# Side-chain changes in a minibinder designed against NrdR

The target was the bacterial transcriptional repressor NrdR: MKCPYCSSTNTNVLDSRPTEQDNSVRRRRECTACHARFTTYERVEYEPILVIKKDGSREAYSREKLLNGLFMATKKCPVSAEELDHFAARIERALRDEGRREITATELGQMVLTGLKKIDPVAYIRFASVYREFDSIDSFRAILAEFEEERNGNSD

The starting design was a 92-residue minibinder: SKKRRRRRLKGLFALFEKAVEYFAKELKAEGKEEIAEEFREKFQEIIEKAENIPEKELISFIKRFLDAIEENDIDNAMEVLEDLLEVVEELQ

In silico complex, binder last:
């Protein structure tokens, strides 16, 4: 670790402690050249997930962008901001557990729809209306069929 | 659970509302804005009175409505909403 004061690479760790709230390690360091002390944080860096849009362009996955879409879909629904934050975290964990580096916008949208069905049916319908644009009568029939399948116990 | 059943009913009504709005937008595009508003108003009256309609019955009304708007059958589509309103008023 390069000293921020004198640029010497001769620095030592004096103390290391895990942080209370995130998956990181706080380290107290001392430069052996200038004896300055400083603090560093070490945390896991995840590679960005790329979202492939319908036009073929790529955009880095953004938790903020996902949450904004969810907030719009859950207006007037009994779903808290905390519940939506936990939901976004679950989506991200699923992508990382699969080792995904790329995902289509369509596939990401489907993951969101599947999870929203378990949270709130009204939010599910509102998100589907934005995501799929309900631009045909068959779109409505498809959603209705999903309600009927859940009733028949196929979800277990 | 009664809580899950109520949420499912709310979801089905939300789907129905989106279908009504879809048709109302098509009617407006055809210059039938007054008729489009009649559909919106009729559905609003229904959801204000709806409480305990059986799920299977509501699904049947949604299917009838979707079939009617696919055929662009304005009279039949309104009849579906009028029939549903009668059912929900009977349940009050």
């Amino acid at each position: 670790m390069k000293c921020p004061y004198c640029s010497s690479t001769n620095t030592n760790v004096l103390d290391s402690r895990p942080t209370e709230q995130d998956n990181s390690v706080r380290r107290r360091r001392e430069c052996t050249a200038c004896h300055a002390r400083f603090t560093t944080y070490e945390r896991v860096e995840y590679e960005p997930i790329l979202v492939i849009k319908k036009d073929g362009s790529r955009e880095a996955y953004s938790r903020e962008k996902l949450l904004n879409g969810l907030f719009m879909a859950t207006k007037k629904c009994p779903v808290s901001a905390e519940e939506l934050d936990h939901f976004a975290a679950r989506i991200e964990r699923a992508l990382r557990d699969e080792g995904r580096r790329e995902i289509t916008a369509t596939e990401l949208g489907q993951m969101v729809l599947t999870g929203l069905k378990k949270i709130d049916p009204v939010a599910y319908i509102r998100f589907a209306s934005v995501y799929r644009e309900f631009d045909s009568i068959d779109s409505f029939r498809a959603i209705l069929a999903e309600f009927e399948e859940e009733r028949n116990g196929n979800s277990d | 659970s009664k809580k899950r059943r109520r949420r499912r009913l709310k979801g089905l009504f939300a789907l129905f509302e989106k279908a009504v709005e879809y048709f109302a937008k098509e009617l407006k595009a055809e210059g039938k804005e007054e008729i489009a508003e009649e559909f919106r108003e009729k559905f609003q009256e229904i959801i204000e009175k709806a409480e305990n309609i059986p799920e299977k019955e509501l699904i049947s009304f949604i299917k009838r409505f979707l079939d009617a708007i696919e055929e662009n059958d304005i009279d039949n589509a309104m009849e579906v909403l009028e029939d549903l309103l009668e059912v929900v008023e009977e349940l009050q």

The site was largely helical, with a hydrophobic surface formed by target Ile125, Phe134, Ile137, Phe140, Ile143, Leu144 and Phe147, bordered by the charged Asp120, Arg141, Glu148 and Arg151. Binder helices 1 and 3 lay against it. All structures and effects on binding were computed rather than measured.

## 1. Glu55Ala/Lys63Glu

Glu55Ala/Lys63Glu was predicted to be tolerated, and the starting design was retained. Binder Glu55 had only grazed target Arg151. Binder position 63 still contacted target Leu144 but exchanged its salt bridge to Glu148 for a like-charge pairing, suggesting that this bridge contributed little.

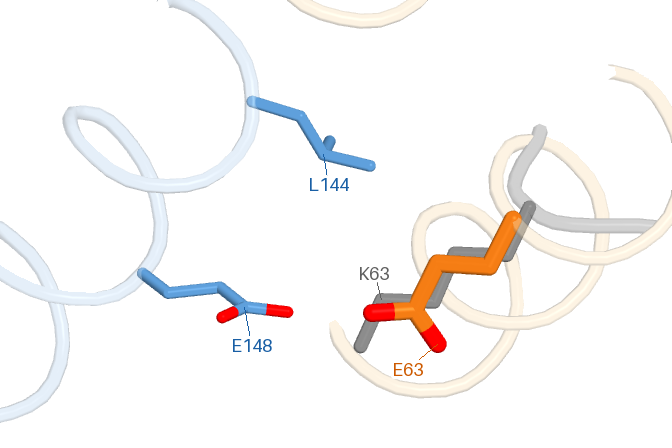
Lys63Glu beside target Leu144 and Glu148, with the old side chain gray, the new one orange and target residues blue. These views use one predicted model apiece and draw its polar contacts as dashes; the text goes by what most predictions agree on, which may be fewer bonds.

## 2. Glu55Lys/Leu66Ala

Glu55Lys/Leu66Ala was predicted to impair binding. Binder Leu66 had rested against target Ile137, Phe140 and Arg141, a patch that alanine scarcely reached, while the new lysine lay near positively charged target Arg151. Lost hydrophobic packing, repulsion or both may have been responsible.

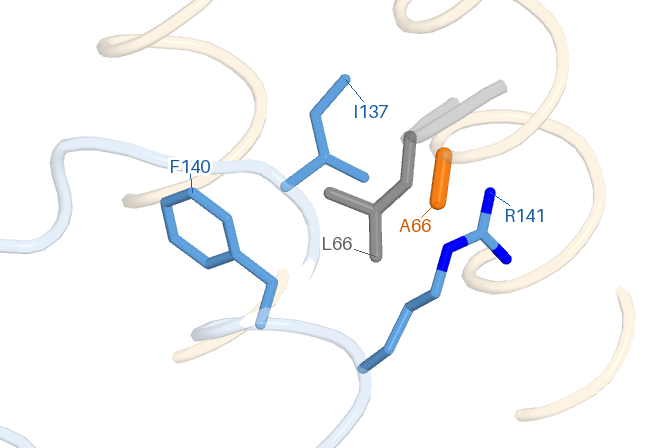
Leu66Ala with target Ile137, Phe140 and Arg141.

## 3. Arg4Trp/Lys56Gly

Arg4Trp/Lys56Gly was predicted to be advantageous, and both changes were carried forward. Neither original residue had made steady contact with the target. Tryptophan now covered target Lys118, Ile119, Asp120 and Pro121, whereas glycine only brushed Arg151. Binder Arg7 also gained contact with target Pro78 and a salt bridge to Asp120. The broad indole ring plausibly anchored the start of helix 1, although neither change was tested alone.

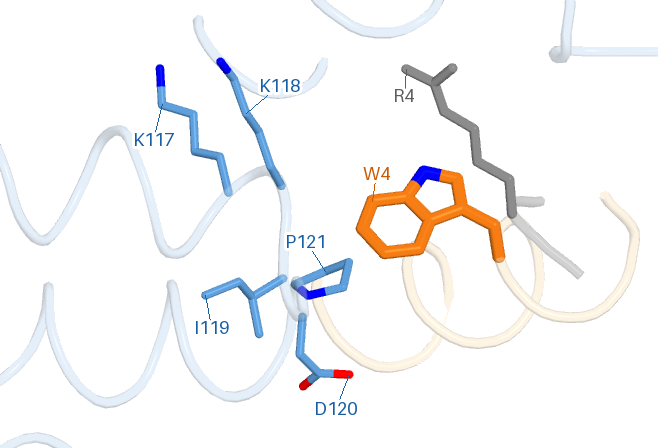
Arg4Trp with target residues Lys117 to Pro121.

## 4. Leu15Tyr/Tyr22His

Relative to the best design so far, Leu15Tyr/Tyr22His was predicted to be neutral and was not adopted. Binder Tyr15 preserved leucine's contacts with target Ile125, Phe140, Ile143 and Leu144 and added a hydrogen bond to the Phe140 backbone. The smaller histidine lost target Ser136 and Ile137, so a gain and a loss may have cancelled.

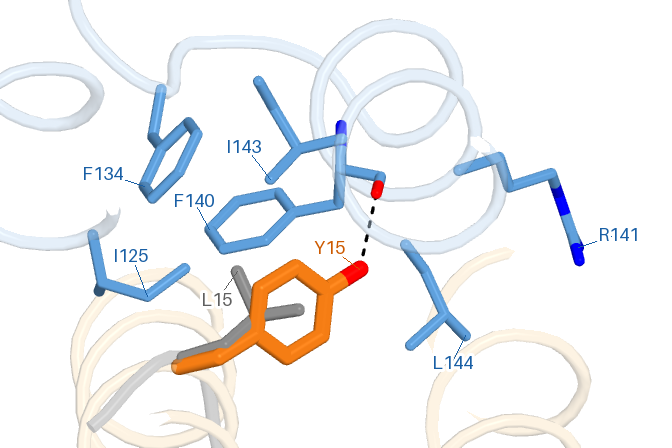
Leu15Tyr among target Ile125, Phe140, Ile143 and Leu144.

## 5. Arg8Lys/Leu15Trp

Arg8Lys/Leu15Trp was predicted to be severely damaging. The binder could no longer be placed reliably, leaving its new contacts uncertain. Binder Arg8 had hydrogen-bonded to the backbone of target Phe147; lysine may have failed to replace it, or tryptophan may have overfilled the space occupied by binder Leu15.

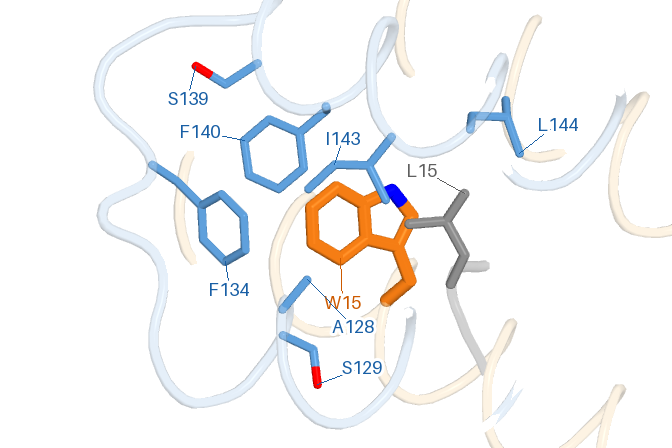
Leu15Trp with target Phe134, Phe140, Ile143 and Leu144.

## 6. Leu66Met/Asp67Glu

The pair Leu66Met/Asp67Glu was predicted to be tolerated, without displacing the best design so far. Flexible, hydrophobic methionine kept target Phe140 and Arg141 and reached Leu144 instead of Ile137. Glutamate lost the salt bridge that binder Asp67 had made to target Arg141, which thus appeared dispensable here.

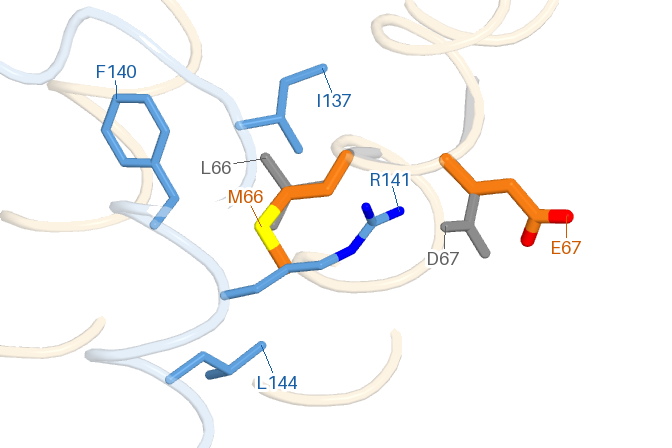
Leu66Met/Asp67Glu facing target Ile137, Phe140, Arg141 and Leu144.

## 7. Gly11Ile/Leu15Val

For Gly11Ile/Leu15Val, the prediction was greatly impaired binding. Isoleucine pressed against target Ile125, Arg126 and Phe147, while the short valine retained only target Ile143. Binder Trp4 also lost most of its earlier partners. Adding bulk at position 11 while removing it at 15 may have shifted helix 1.

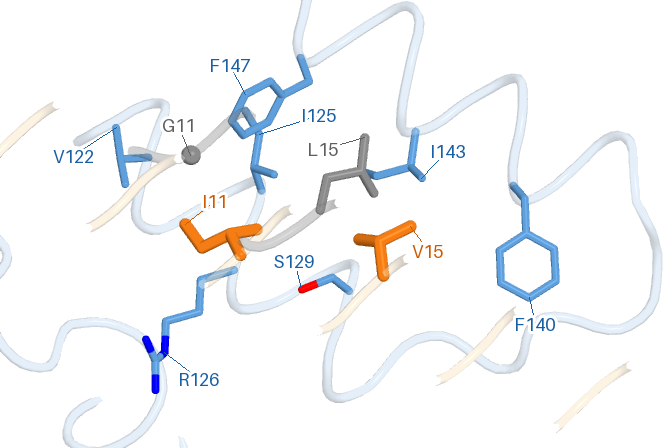
Gly11Ile/Leu15Val with target Ile125, Arg126, Ile143 and Phe147.

## 8. Leu12Trp/Lys18Phe

Leu12Trp/Lys18Phe was predicted to be damaging. Both rings extended their reach, tryptophan to target Leu144 and Glu148 and phenylalanine to Ile125 and Arg126. However, binder Arg8 lost its hydrogen bond to target Phe147, and binder Leu15 parted from target Phe140. The extra bulk may have disturbed more useful interactions than it created.

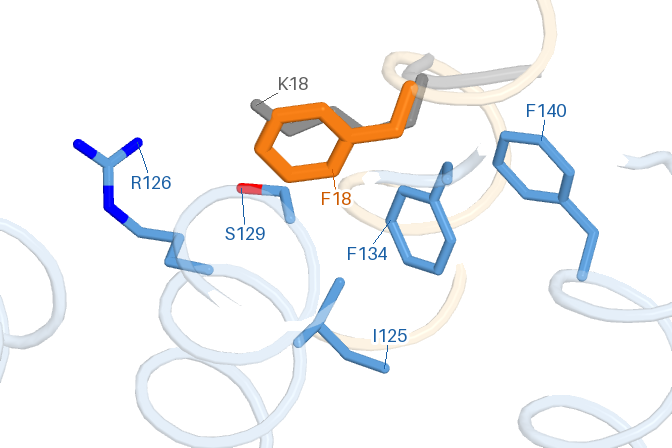
Lys18Phe near target Ile125, Arg126, Ser129, Phe134 and Phe140.

## 9. Tyr22Met/Glu55Leu

With Tyr22Met/Glu55Leu, binding was predicted to be impaired. Binder Tyr22 had spanned target Asp135, Ser136, Ile137 and Phe140, but methionine kept only Phe140, suggesting that a flat ring suited this surface better. Binder position 55 also lost its contact with target Arg151, which may have contributed.

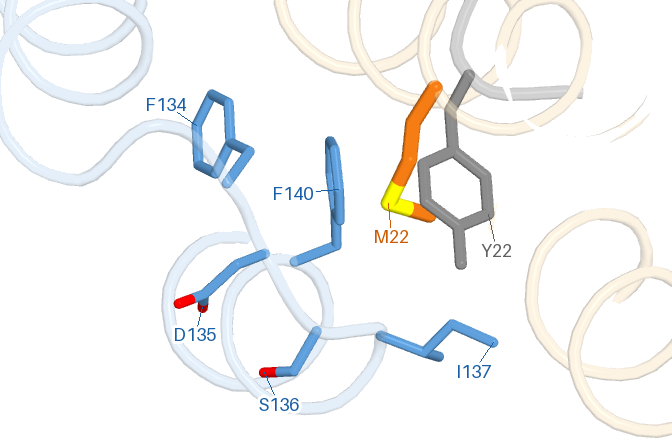
Tyr22Met beside target Asp135, Ser136, Ile137 and Phe140.

## 10. Arg7Gln/Lys18Met

Arg7Gln/Lys18Met was predicted to impair binding. Glutamine replaced the salt bridge to target Asp120 with a hydrogen bond and no longer reached Pro78 or Val122. Methionine kept lysine's partners and added target Ile125 and Arg126. The contacts therefore pointed to the loss of arginine, without isolating it.

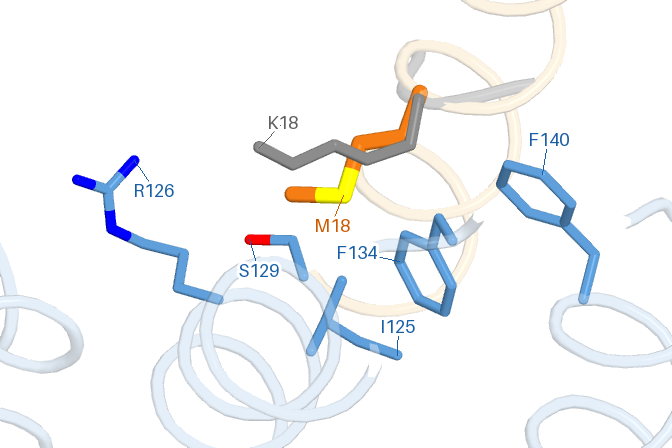
Lys18Met with target Ile125, Arg126, Ser129, Phe134 and Phe140.

## 11. Leu15Ile/Ile69Tyr

Leu15Ile/Ile69Tyr had a damaging predicted effect. Isoleucine gained target Phe147 but lost Phe140 and Leu144, while tyrosine simply maintained the contact with target Ile137. Together with the valine trial, this suggested that branching close to the backbone fitted binder position 15 poorly.

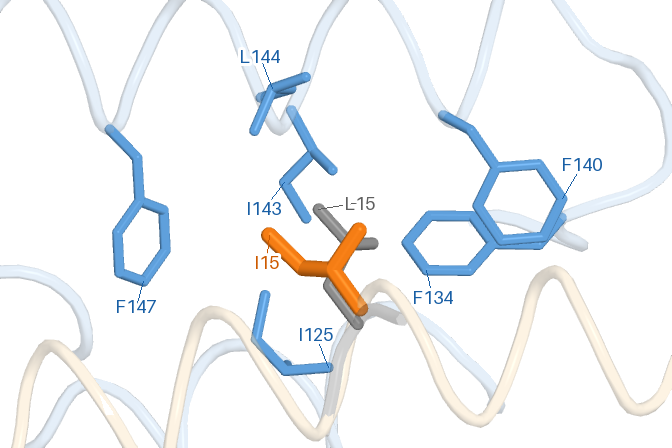
Leu15Ile among target Ile125, Phe140, Ile143, Leu144 and Phe147.

## 12. Arg7Glu/Leu66Pro

Arg7Glu/Leu66Pro was predicted to impair binding severely. No dependable bound arrangement emerged. On chemical grounds, glutamate could have repelled target Asp120, arginine's former partner, and proline could have distorted binder helix 3.

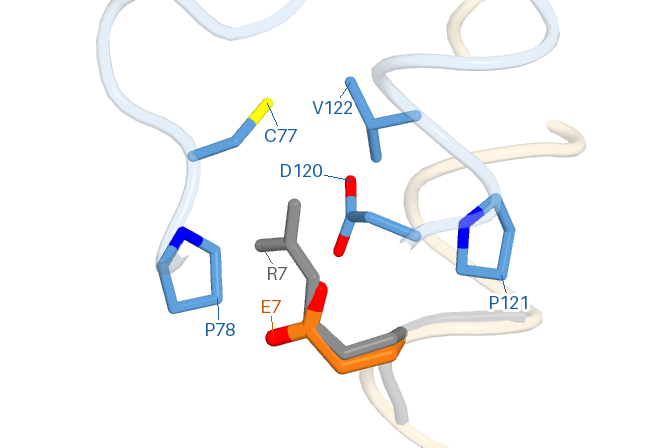
Arg7Glu laid onto the earlier design's pose, near target Pro78, Asp120, Pro121 and Val122.

## 13. Lys18Tyr/Val88Ala

Lys18Tyr/Val88Ala was predicted to improve binding and became the best design so far. Tyrosine kept target Ser129, Phe134 and Phe140, added Ile125 and hydrogen-bonded to Ser129. Binder position 88 had no steady target contact before or after. Tyrosine was thus the likelier contributor, offering a hydroxyl that phenylalanine and methionine lacked, although each had been paired with a different second change.

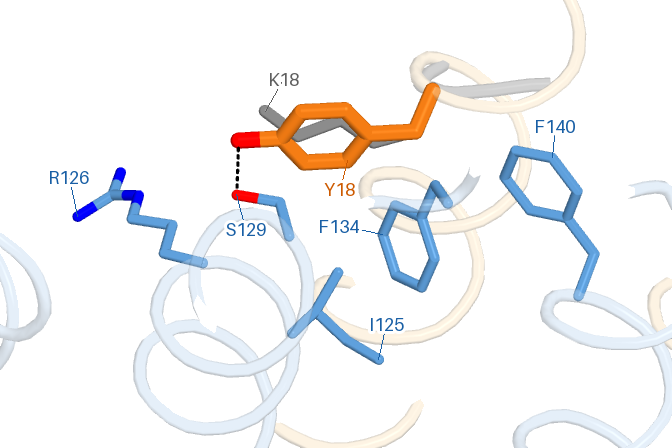
Lys18Tyr with target Ile125, Ser129, Phe134 and Phe140.

## 14. Leu12Asn/Leu66Phe

The combination Leu12Asn/Leu66Phe was predicted to be highly damaging. Polar asparagine only skimmed target Phe147, against which binder Leu12 had packed. Phenylalanine added target Leu144, but the distant binder Trp4 lost target Lys118, Ile119 and Asp120. Either change could have altered how the binder sat.

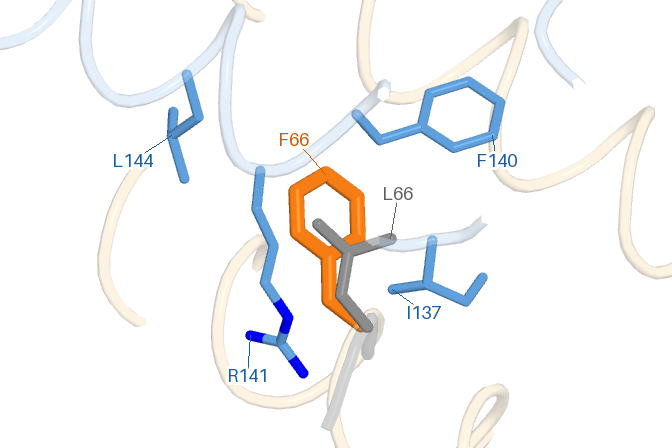
Leu66Phe facing target Ile137, Phe140, Arg141 and Leu144.

## 15. Ile35Thr/Phe61Tyr

Ile35Thr/Phe61Tyr was predicted to be tolerated but was not kept. Consistent with this, neither binder position, in helices 2 and 3 respectively, made lasting contact with the target before or after the change.

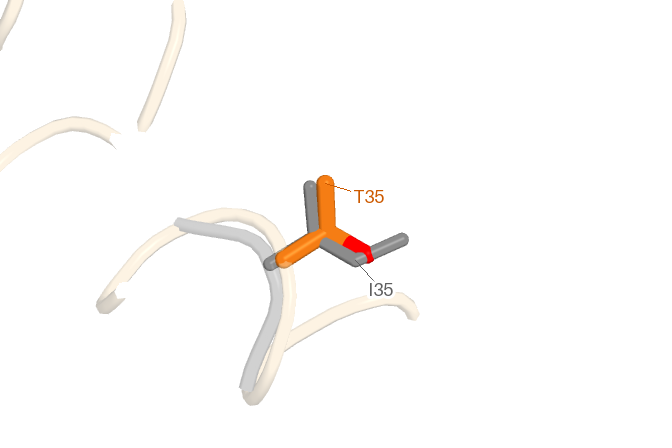
Ile35Thr, with no target residue close enough to be drawn.

## The final design and the preferences of the site

The best design overall carried Arg4Trp/Lys18Tyr/Lys56Gly/Val88Ala: SKKWRRRRLKGLFALFEYAVEYFAKELKAEGKEEIAEEFREKFQEIIEKAENIPEGELISFIKRFLDAIEENDIDNAMEVLEDLLEVAEELQ

Its interface was modelled with confidence, and its predicted binding was greatly improved over the start.

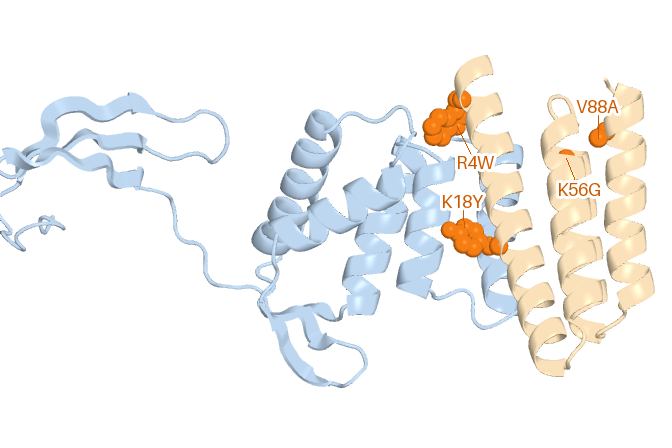
The final complex, with the target pale blue, the binder pale orange and side chains that differ from the start as orange spheres.

Because the changes came in pairs, preferences at single positions remained inferences. On binder helix 1, the predictions favored tryptophan at 4 and arginine at 7 around target Asp120 and Pro121, arginine at 8 and leucine at 12 by Phe147, tyrosine at 18 by Ser129, and a ring at 22 by Asp135. Against the hydrophobic center around target Phe140, they favored leucine or tyrosine at binder position 15 and leucine or methionine at 66 on helix 3. The salt bridges from binder positions 63 and 67 seemed less important.

The predictions disfavored variants that removed the positive charge at binder position 7, added bulk at 11, put tryptophan or asparagine at 12, placed tryptophan or a β-branched residue at 15, or introduced alanine, phenylalanine or proline at 66.